Design review of a nanobody against a Pseudomonas DUF6794 domain-containing protein

Target sequence, possibly one domain of the full protein: MQDPAIPDTERWPTTVEAAVEQLLAMLSEESKSTVREMPEEELIHCHYGLGMAIRNEFGLWKGNEKLLKAACPAGGHPDDASMAIIRALWVWLRSKQVIEGVYQTLH

Starting nanobody (VHH): QLQLVESGGGLVQAGGSLRLSCTASGSTYIGGWFRQGPGKEREFVAVIRGDTDSPYYVDSVKGRFTISRDNAKNTLYLQMNSLKSEDTAVYYCAADGPNPNNQEYWGKGTRVTVSS

The two are predicted to dock like this:
Amino acid sequence: MQDPAIPDTERWPTTVEAAVEQLLAMLSEESKSTVREMPEEELIHCHYGLGMAIRNEFGLWKGNEKLLKAACPAGGHPDDASMAIIRALWVWLRSKQVIEGVYQTLH
Amino acid sequence: QLQLVESGGGLVQAGGSLRLSCTASGSTYIGGWFRQGPGKEREFVAVIRGDTDSPYYVDSVKGRFTISRDNAKNTLYLQMNSLKSEDTAVYYCAADGPNPNNQEYWGKGTRVTVSS
Repeated sequence: MQDPAIPDTERWPTTVEAAVEQLLAMLSEESKSTVREMPEEELIHCHYGLGMAIRNEFGLWKGNEKLLKAACPAGGHPDDASMAIIRALWVWLRSKQVIEGVYQTLH
Repeated sequence: QLQLVESGGGLVQAGGSLRLSCTASGSTYIGGWFRQGPGKEREFVAVIRGDTDSPYYVDSVKGRFTISRDNAKNTLYLQMNSLKSEDTAVYYCAADGPNPNNQEYWGKGTRVTVSS
């Protein structure tokens, strides 16, 4: 028996890369800047905010086993999977900034 | 039994404002607002970190909606300004559950209708 409020499972990402791409399209520029500017040690504090959004938007409680395994290869919990995705998003946002800085330095 | 009660919905003209509230009957973290429009999937609207009040928004509400939390009242707010017809939806708040399943708890929702 399905909950009619549950998102279509065909729309859930099944890889960490796809999850990051969806987050980049979904989040406001202000929200992306907030993530980009976080120190690495503060990412854990996103568990109750952005982590909640990820767990719900990407079906981590609702049977998205492929994404769970992709984010947590050794086996994991939706909490761990959402944190892995947040870290991947953070790396992506900062890597683009670092690449641009290195390019300008090198001329 | 944890209960989440949303309030503040109603009929409003486009360009208008509403303030939604969500109160929990027990000690829990109420961390976000979601919505479901007619014939649409439920979507994330806004979430907030309890420790820093740092908010995260879906792009479609950028600059128009503000999420905030009053920890003393265990209440989460959503201030909605410059409302558009596409904001018409049932709005739900969500909280982390304290049980071993760690699943989010949902309120019954409050309906917001934006007329043009």

The site was a mostly helical surface of the target. In the starting design, binder F44 lay against target M26, L27, A53 and E57, and binder Y56 against target S31, T34, V35 and L50, while binder Y57 and D59 paired their backbones with target S28 and M26. Binder Y29 and D96 met target Y48 and M52, binder R49 lay by target H45, and binder E104 reached target R55, N56 and W61.

Residues are numbered sequentially along each chain, not by an antibody scheme. All structures and outcomes here were computed rather than measured, and real binding may differ.

The first mutant carried N102→D, at a binder asparagine that rested on target W61. As modeled, the mutation appeared to enhance binding, and it entered the working design, the best so far and the parent of each new mutant. The aspartate only grazed W61, while elsewhere binder R49 gained contact with target E42. The benefit may have been indirect, since the local contacts did not explain it.

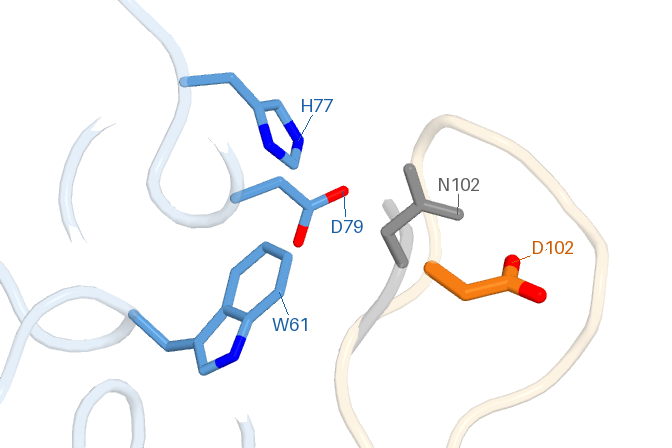
Binder N102→D, with the old side chain in gray, the new one in orange and target W61, H77 and D79 in blue. The close-ups each come from a single predicted structure, whose polar contacts are dashed; the description keeps to bonds found in a majority of the models.

The next mutant combined Y29→H and R49→F. Binder Y29 had leaned on target Y48, and binder R49 had touched target H45 and formed a salt bridge with target E42. Carrying both mutations, the binder was predicted to bind worse than the working design. The histidine still met Y48, but the phenylalanine only brushed target H45, Y48 and G49. Binder D51 also lost contact with H45, and binder D96 lost a hydrogen bond to target H47. Losing polar contacts may have mattered, though this pair could not assign the cost to either mutation.

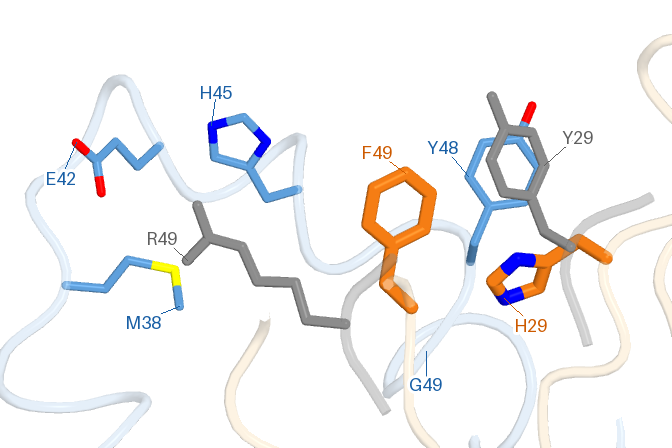
Binder Y29→H and R49→F, with target M38, E42, H45, Y48 and G49.

R49→L came together with A94→Y, replacing the same salt-bridging arginine and a binder alanine that scarcely reached target M52. This mutant was expected to be a far weaker binder than the working design. It could not be placed reliably on the target, so there were no new contacts to read. Loss of the charge or crowding by the much larger tyrosine could each have contributed.

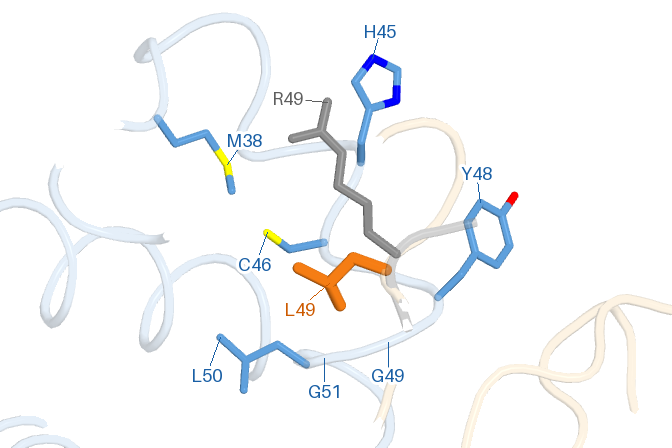
Binder R49→L laid onto the earlier design's pose, with target M38, H45, C46, Y48, G49, L50 and G51.

Y29→H was then made alone, at the binder tyrosine lying against target Y48. In the model it appeared to impair binding severely, and no dependable complex emerged. Histidine is smaller and more polar than tyrosine and may have supported Y48 less well in this setting, although that would not explain why the loss had been milder alongside R49→F.

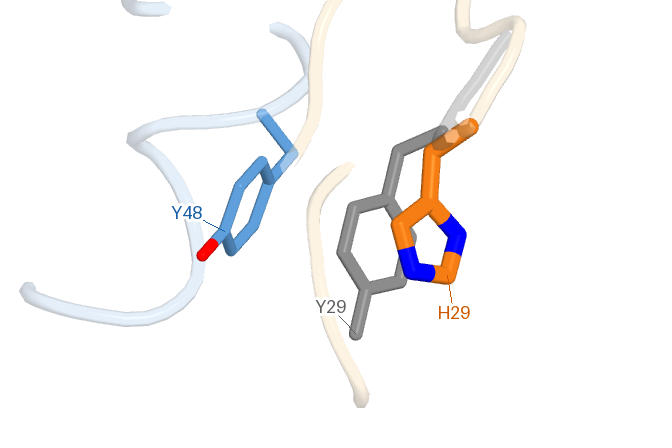
Binder Y29→H laid onto the earlier design's pose, beside target Y48.

I30→S changed the neighboring binder residue, which had no consistent contact with the target. With it, the binder was computed to bind worse than the working design. The serine touched target Y48 and hydrogen-bonded to its backbone, binder E41 gained a salt bridge with target R11, and binder V47 reached target M52. However, binder F34 lost M52 and binder R49 lost its salt bridge with target E42, and these losses may have outweighed the gains.

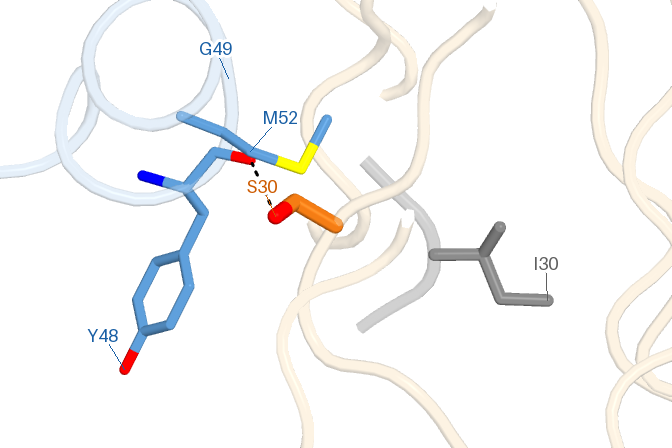
Binder I30→S, with target Y48, G49 and M52.

R49→F on its own replaced the binder arginine that engaged target E42 and H45. The prediction was for a weaker binder than the working design. The ring settled against target S31, V35, C46, G49 and L50, a different patch from the arginine's. That packing apparently did not repay the loss of the salt bridge.

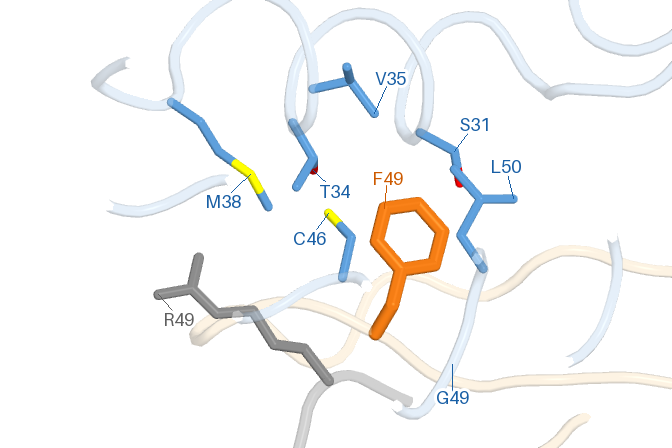
Binder R49→F, with target S31, T34, V35, M38, C46, G49 and L50.

G31→I added a branched side chain where a binder glycine lightly touched target Y48, G49 and M52. The modeled effect was a large loss of binding, with no trustworthy placement on the target. Isoleucine may have been too bulky so near the backbone, or unable to adopt a conformation that glycine allowed.

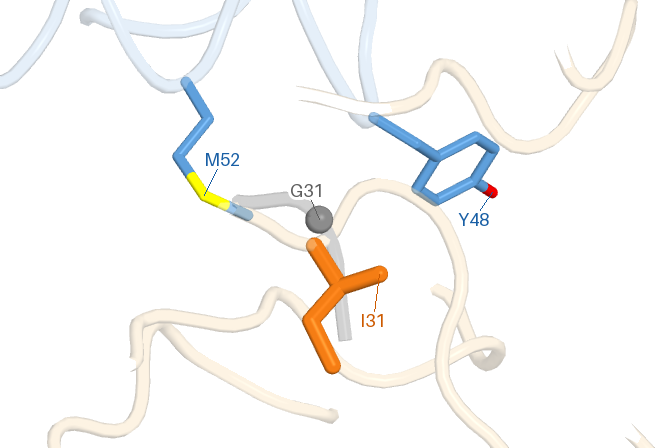
Binder G31→I laid onto the earlier design's pose, with target Y48 and M52.

Another mutant paired G31→L, at the same glycine, with N101→S, at a binder asparagine that skimmed target W61 and H77. It was predicted to bind worse than the working design. The leucine lay against target Y48 and M52, and the serine stayed as marginal as the asparagine had been. Both mutants at position 31 were consistent with a preference for glycine, but the part played by N101→S could not be separated.

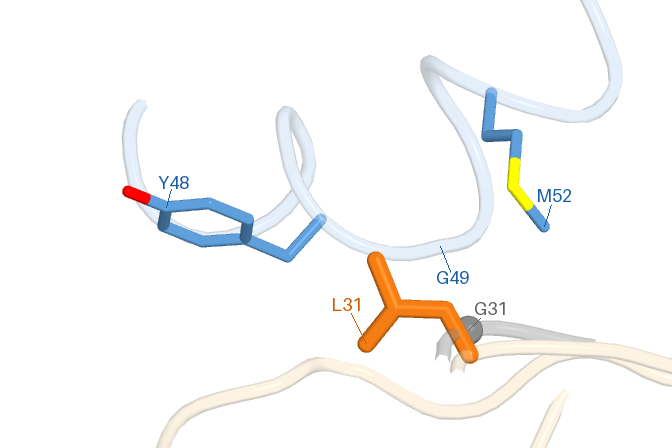
Binder G31→L, with target Y48, G49 and M52.

Y29→H and I30→S were next made together, replacing the binder tyrosine on target Y48 and the isoleucine with no steady partner. This mutant was expected to be a stronger binder than the working design, and both mutations were carried forward. Binder H29 and S30 both met Y48, and binder V47 gained target A53. Binder R49 lost its salt bridge with target E42, and binder D51 lost target H45. Each mutation had been unfavorable alone, so the gain belonged to the pair. Perhaps the loop could settle differently only when both neighbors changed, though the contacts did not establish this.

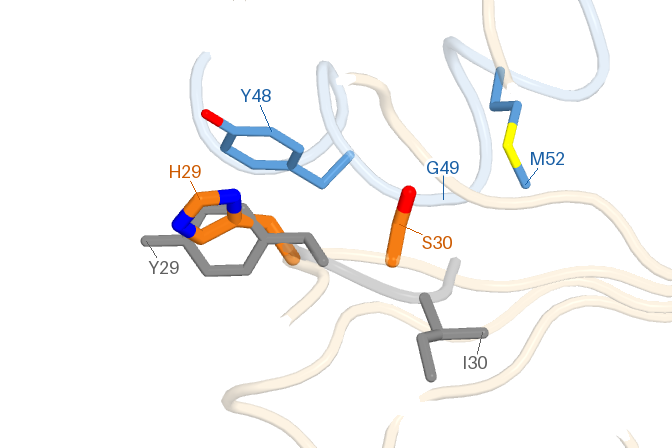
Binder Y29→H and I30→S, with target Y48, G49 and M52.

S30→F and E104→W followed. Binder S30 had touched target Y48, while binder E104 had rested on target M52, formed a salt bridge with target R55 and hydrogen-bonded to target N56 and W61. As modeled, the pair appeared to impair binding greatly, and no reliable complex was obtained. Two large aromatic groups may have crowded the interface while removing the glutamate's polar bonds, but neither could be blamed individually.

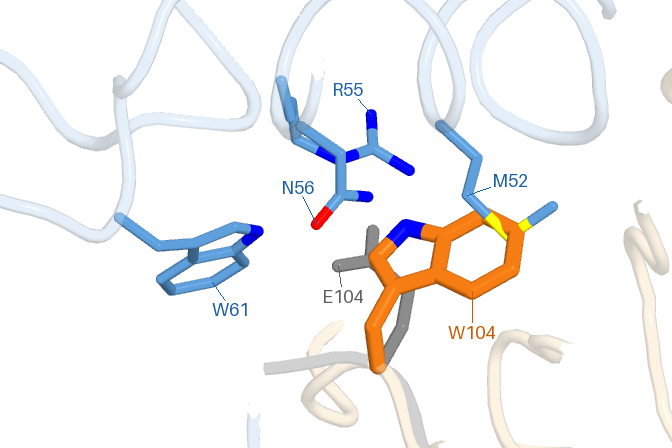
Binder E104→W laid onto the earlier design's pose, with target M52, R55, N56 and W61.

E104→H changed only that binder glutamate, the partner of target M52, R55, N56 and W61. Carrying it, the binder was computed to bind far worse than the working design, and its position on the target became uncertain. A mostly neutral histidine probably could not replace a carboxylate that paired with arginine and accepted hydrogen bonds at the same time.

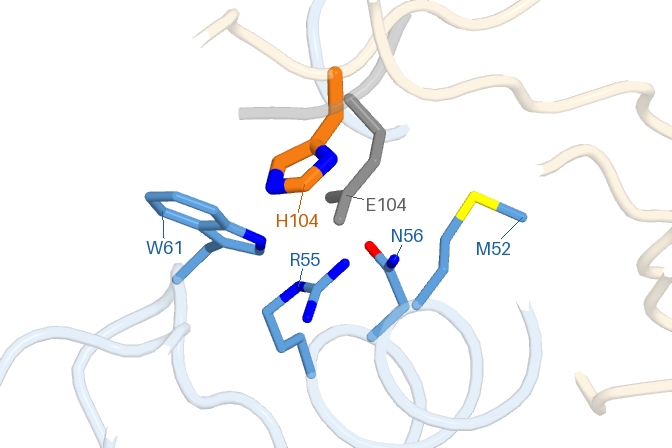
Binder E104→H laid onto the earlier design's pose, with target M52, R55, N56 and W61.

Q103→F altered the adjacent binder glutamine, which lay against target W61. The result was predicted to be a much weaker binder than the working design, with no credible bound arrangement. Aromatic rings often pack well on tryptophan, but here a rigid, nonpolar ring may have disturbed the loop that presented binder E104.

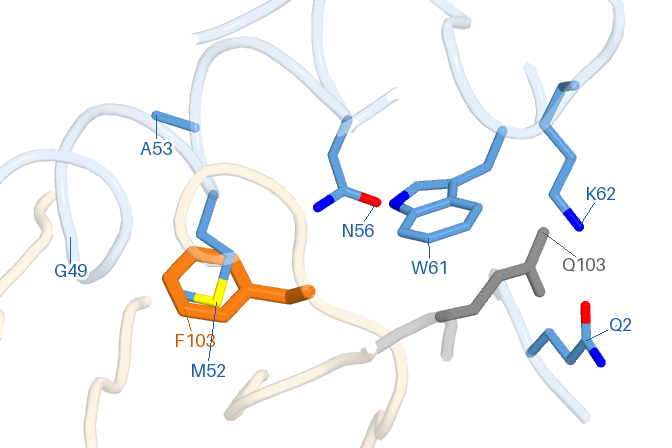
Binder Q103→F laid onto the earlier design's pose, with target Q2, G49, M52, A53, N56, W61 and K62.

E104→P again replaced the binder glutamate bonded to target R55, N56 and W61. Modeled binding fell sharply, and the complex was too uncertain for its contacts to be read. Proline restricts the backbone, which may have added to the damage, but the simplest explanation for all the mutants at this position was the missing carboxylate.

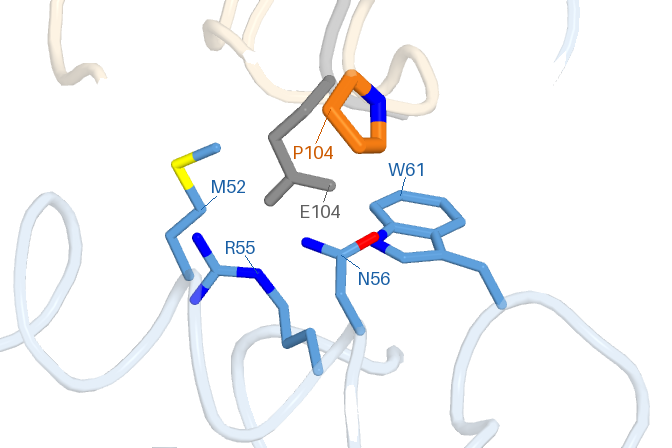
Binder E104→P, with target M52, R55, N56 and W61.

R49→F was then made in the working design that contained H29 and S30. Here the binder arginine touched target H45 and Y48 and hydrogen-bonded to the backbone of H45. The mutant was predicted to bind better than the working design, and the mutation was kept. The phenylalanine lay against the same H45 and Y48. When this substitution had been unfavorable, the arginine still had a salt bridge with target E42 to lose. With that bridge already gone, a ring probably suited these two aromatic neighbors better.

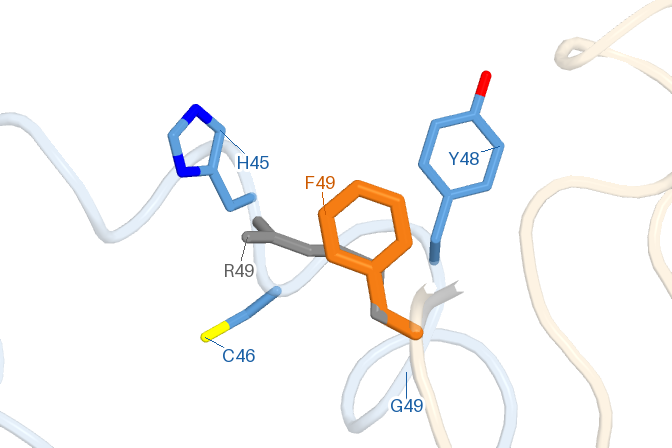
Binder R49→F, with target H45, C46, Y48 and G49.

V47→A and D96→F were made together. Binder V47 had covered target G49 and A53, and binder D96 had touched target Y48. This mutant was expected to be a far weaker binder than the working design, and it had no well-defined position on the target. Shrinking the valine may have left a gap over two small target residues, or the phenylalanine may not have fitted in place of the aspartate; neither mutation was tested alone.

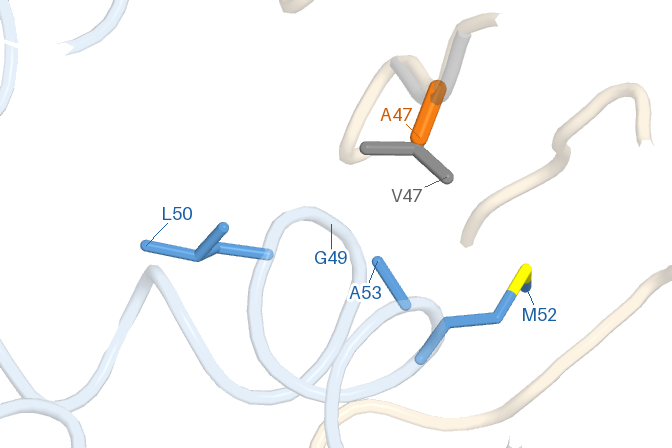
Binder V47→A laid onto the earlier design's pose, with target G49, L50, M52 and A53.

G50→I replaced a binder glycine that made no regular contact with the target. In the model it appeared to enhance binding, and it was retained. The isoleucine had no steady target partner either. Binder S30, however, moved its hydrogen bond from the backbone of target Y48 to that of target G49, and target M52 gained contact with binder S30 and V47 while losing binder F34. The effect was presumably indirect, perhaps through a stiffer or slightly shifted loop.

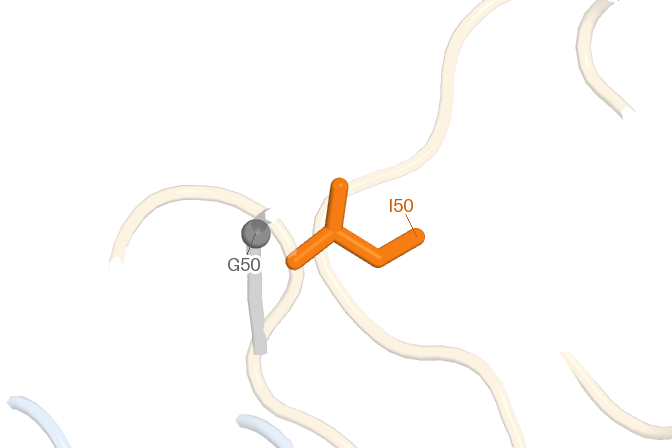
Binder G50→I, with no target residue close enough to be drawn.

That mutant was the best design overall. It carried Y29→H, I30→S, R49→F, G50→I and N102→D, had a confidently modeled interface, and was predicted to bind far better than the starting nanobody.

Final sequence: QLQLVESGGGLVQAGGSLRLSCTASGSTHSGGWFRQGPGKEREFVAVIFIDTDSPYYVDSVKGRFTISRDNAKNTLYLQMNSLKSEDTAVYYCAADGPNPNDQEYWGKGTRVTVSS

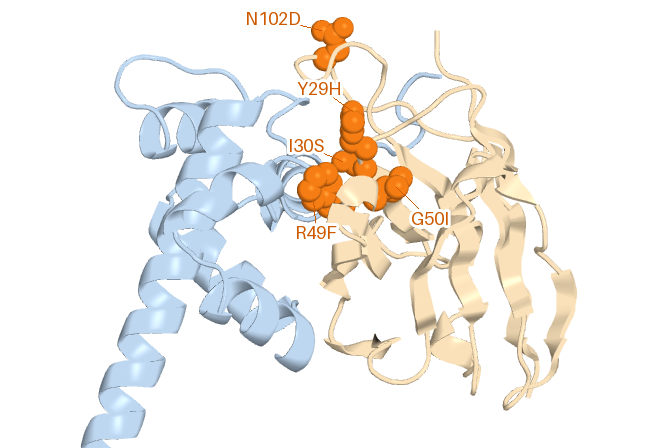
The whole final complex, with the target in pale blue, the binder in pale orange and the side chains that differ from the start as orange spheres.

Taken together, the predictions favored a binder that kept a glutamate at 104, facing target R55, N56 and W61, and gathered side chains around target Y48, as binder H29, S30, F49, D96 and P100 did. Histidine at 29 and serine at 30 were favored only together. Phenylalanine at 49 was favored only after that pair, when the salt bridge to target E42 had gone. Aspartate at 102 and isoleucine at 50 helped with little or no direct contact. The aromatic packing of binder F44 and Y56 and the backbone hydrogen bonds of binder Y57 and D59 were present in both the starting and final designs and appeared to carry the rest of the interface, although they were never varied.

The predictions went against replacing binder E104, putting bulky aliphatic residues at binder G31, and exchanging binder Q103 for phenylalanine. Aromatic residues at binder positions 30, 94 and 96, alanine at 47 and leucine at 49 appeared only in strongly disfavored double mutants, so they remained suspect without being individually ruled out. Around target Y48, what the predictions favored depended on the neighboring substitutions, which argued for choosing binder positions 29, 30 and 49 as a set.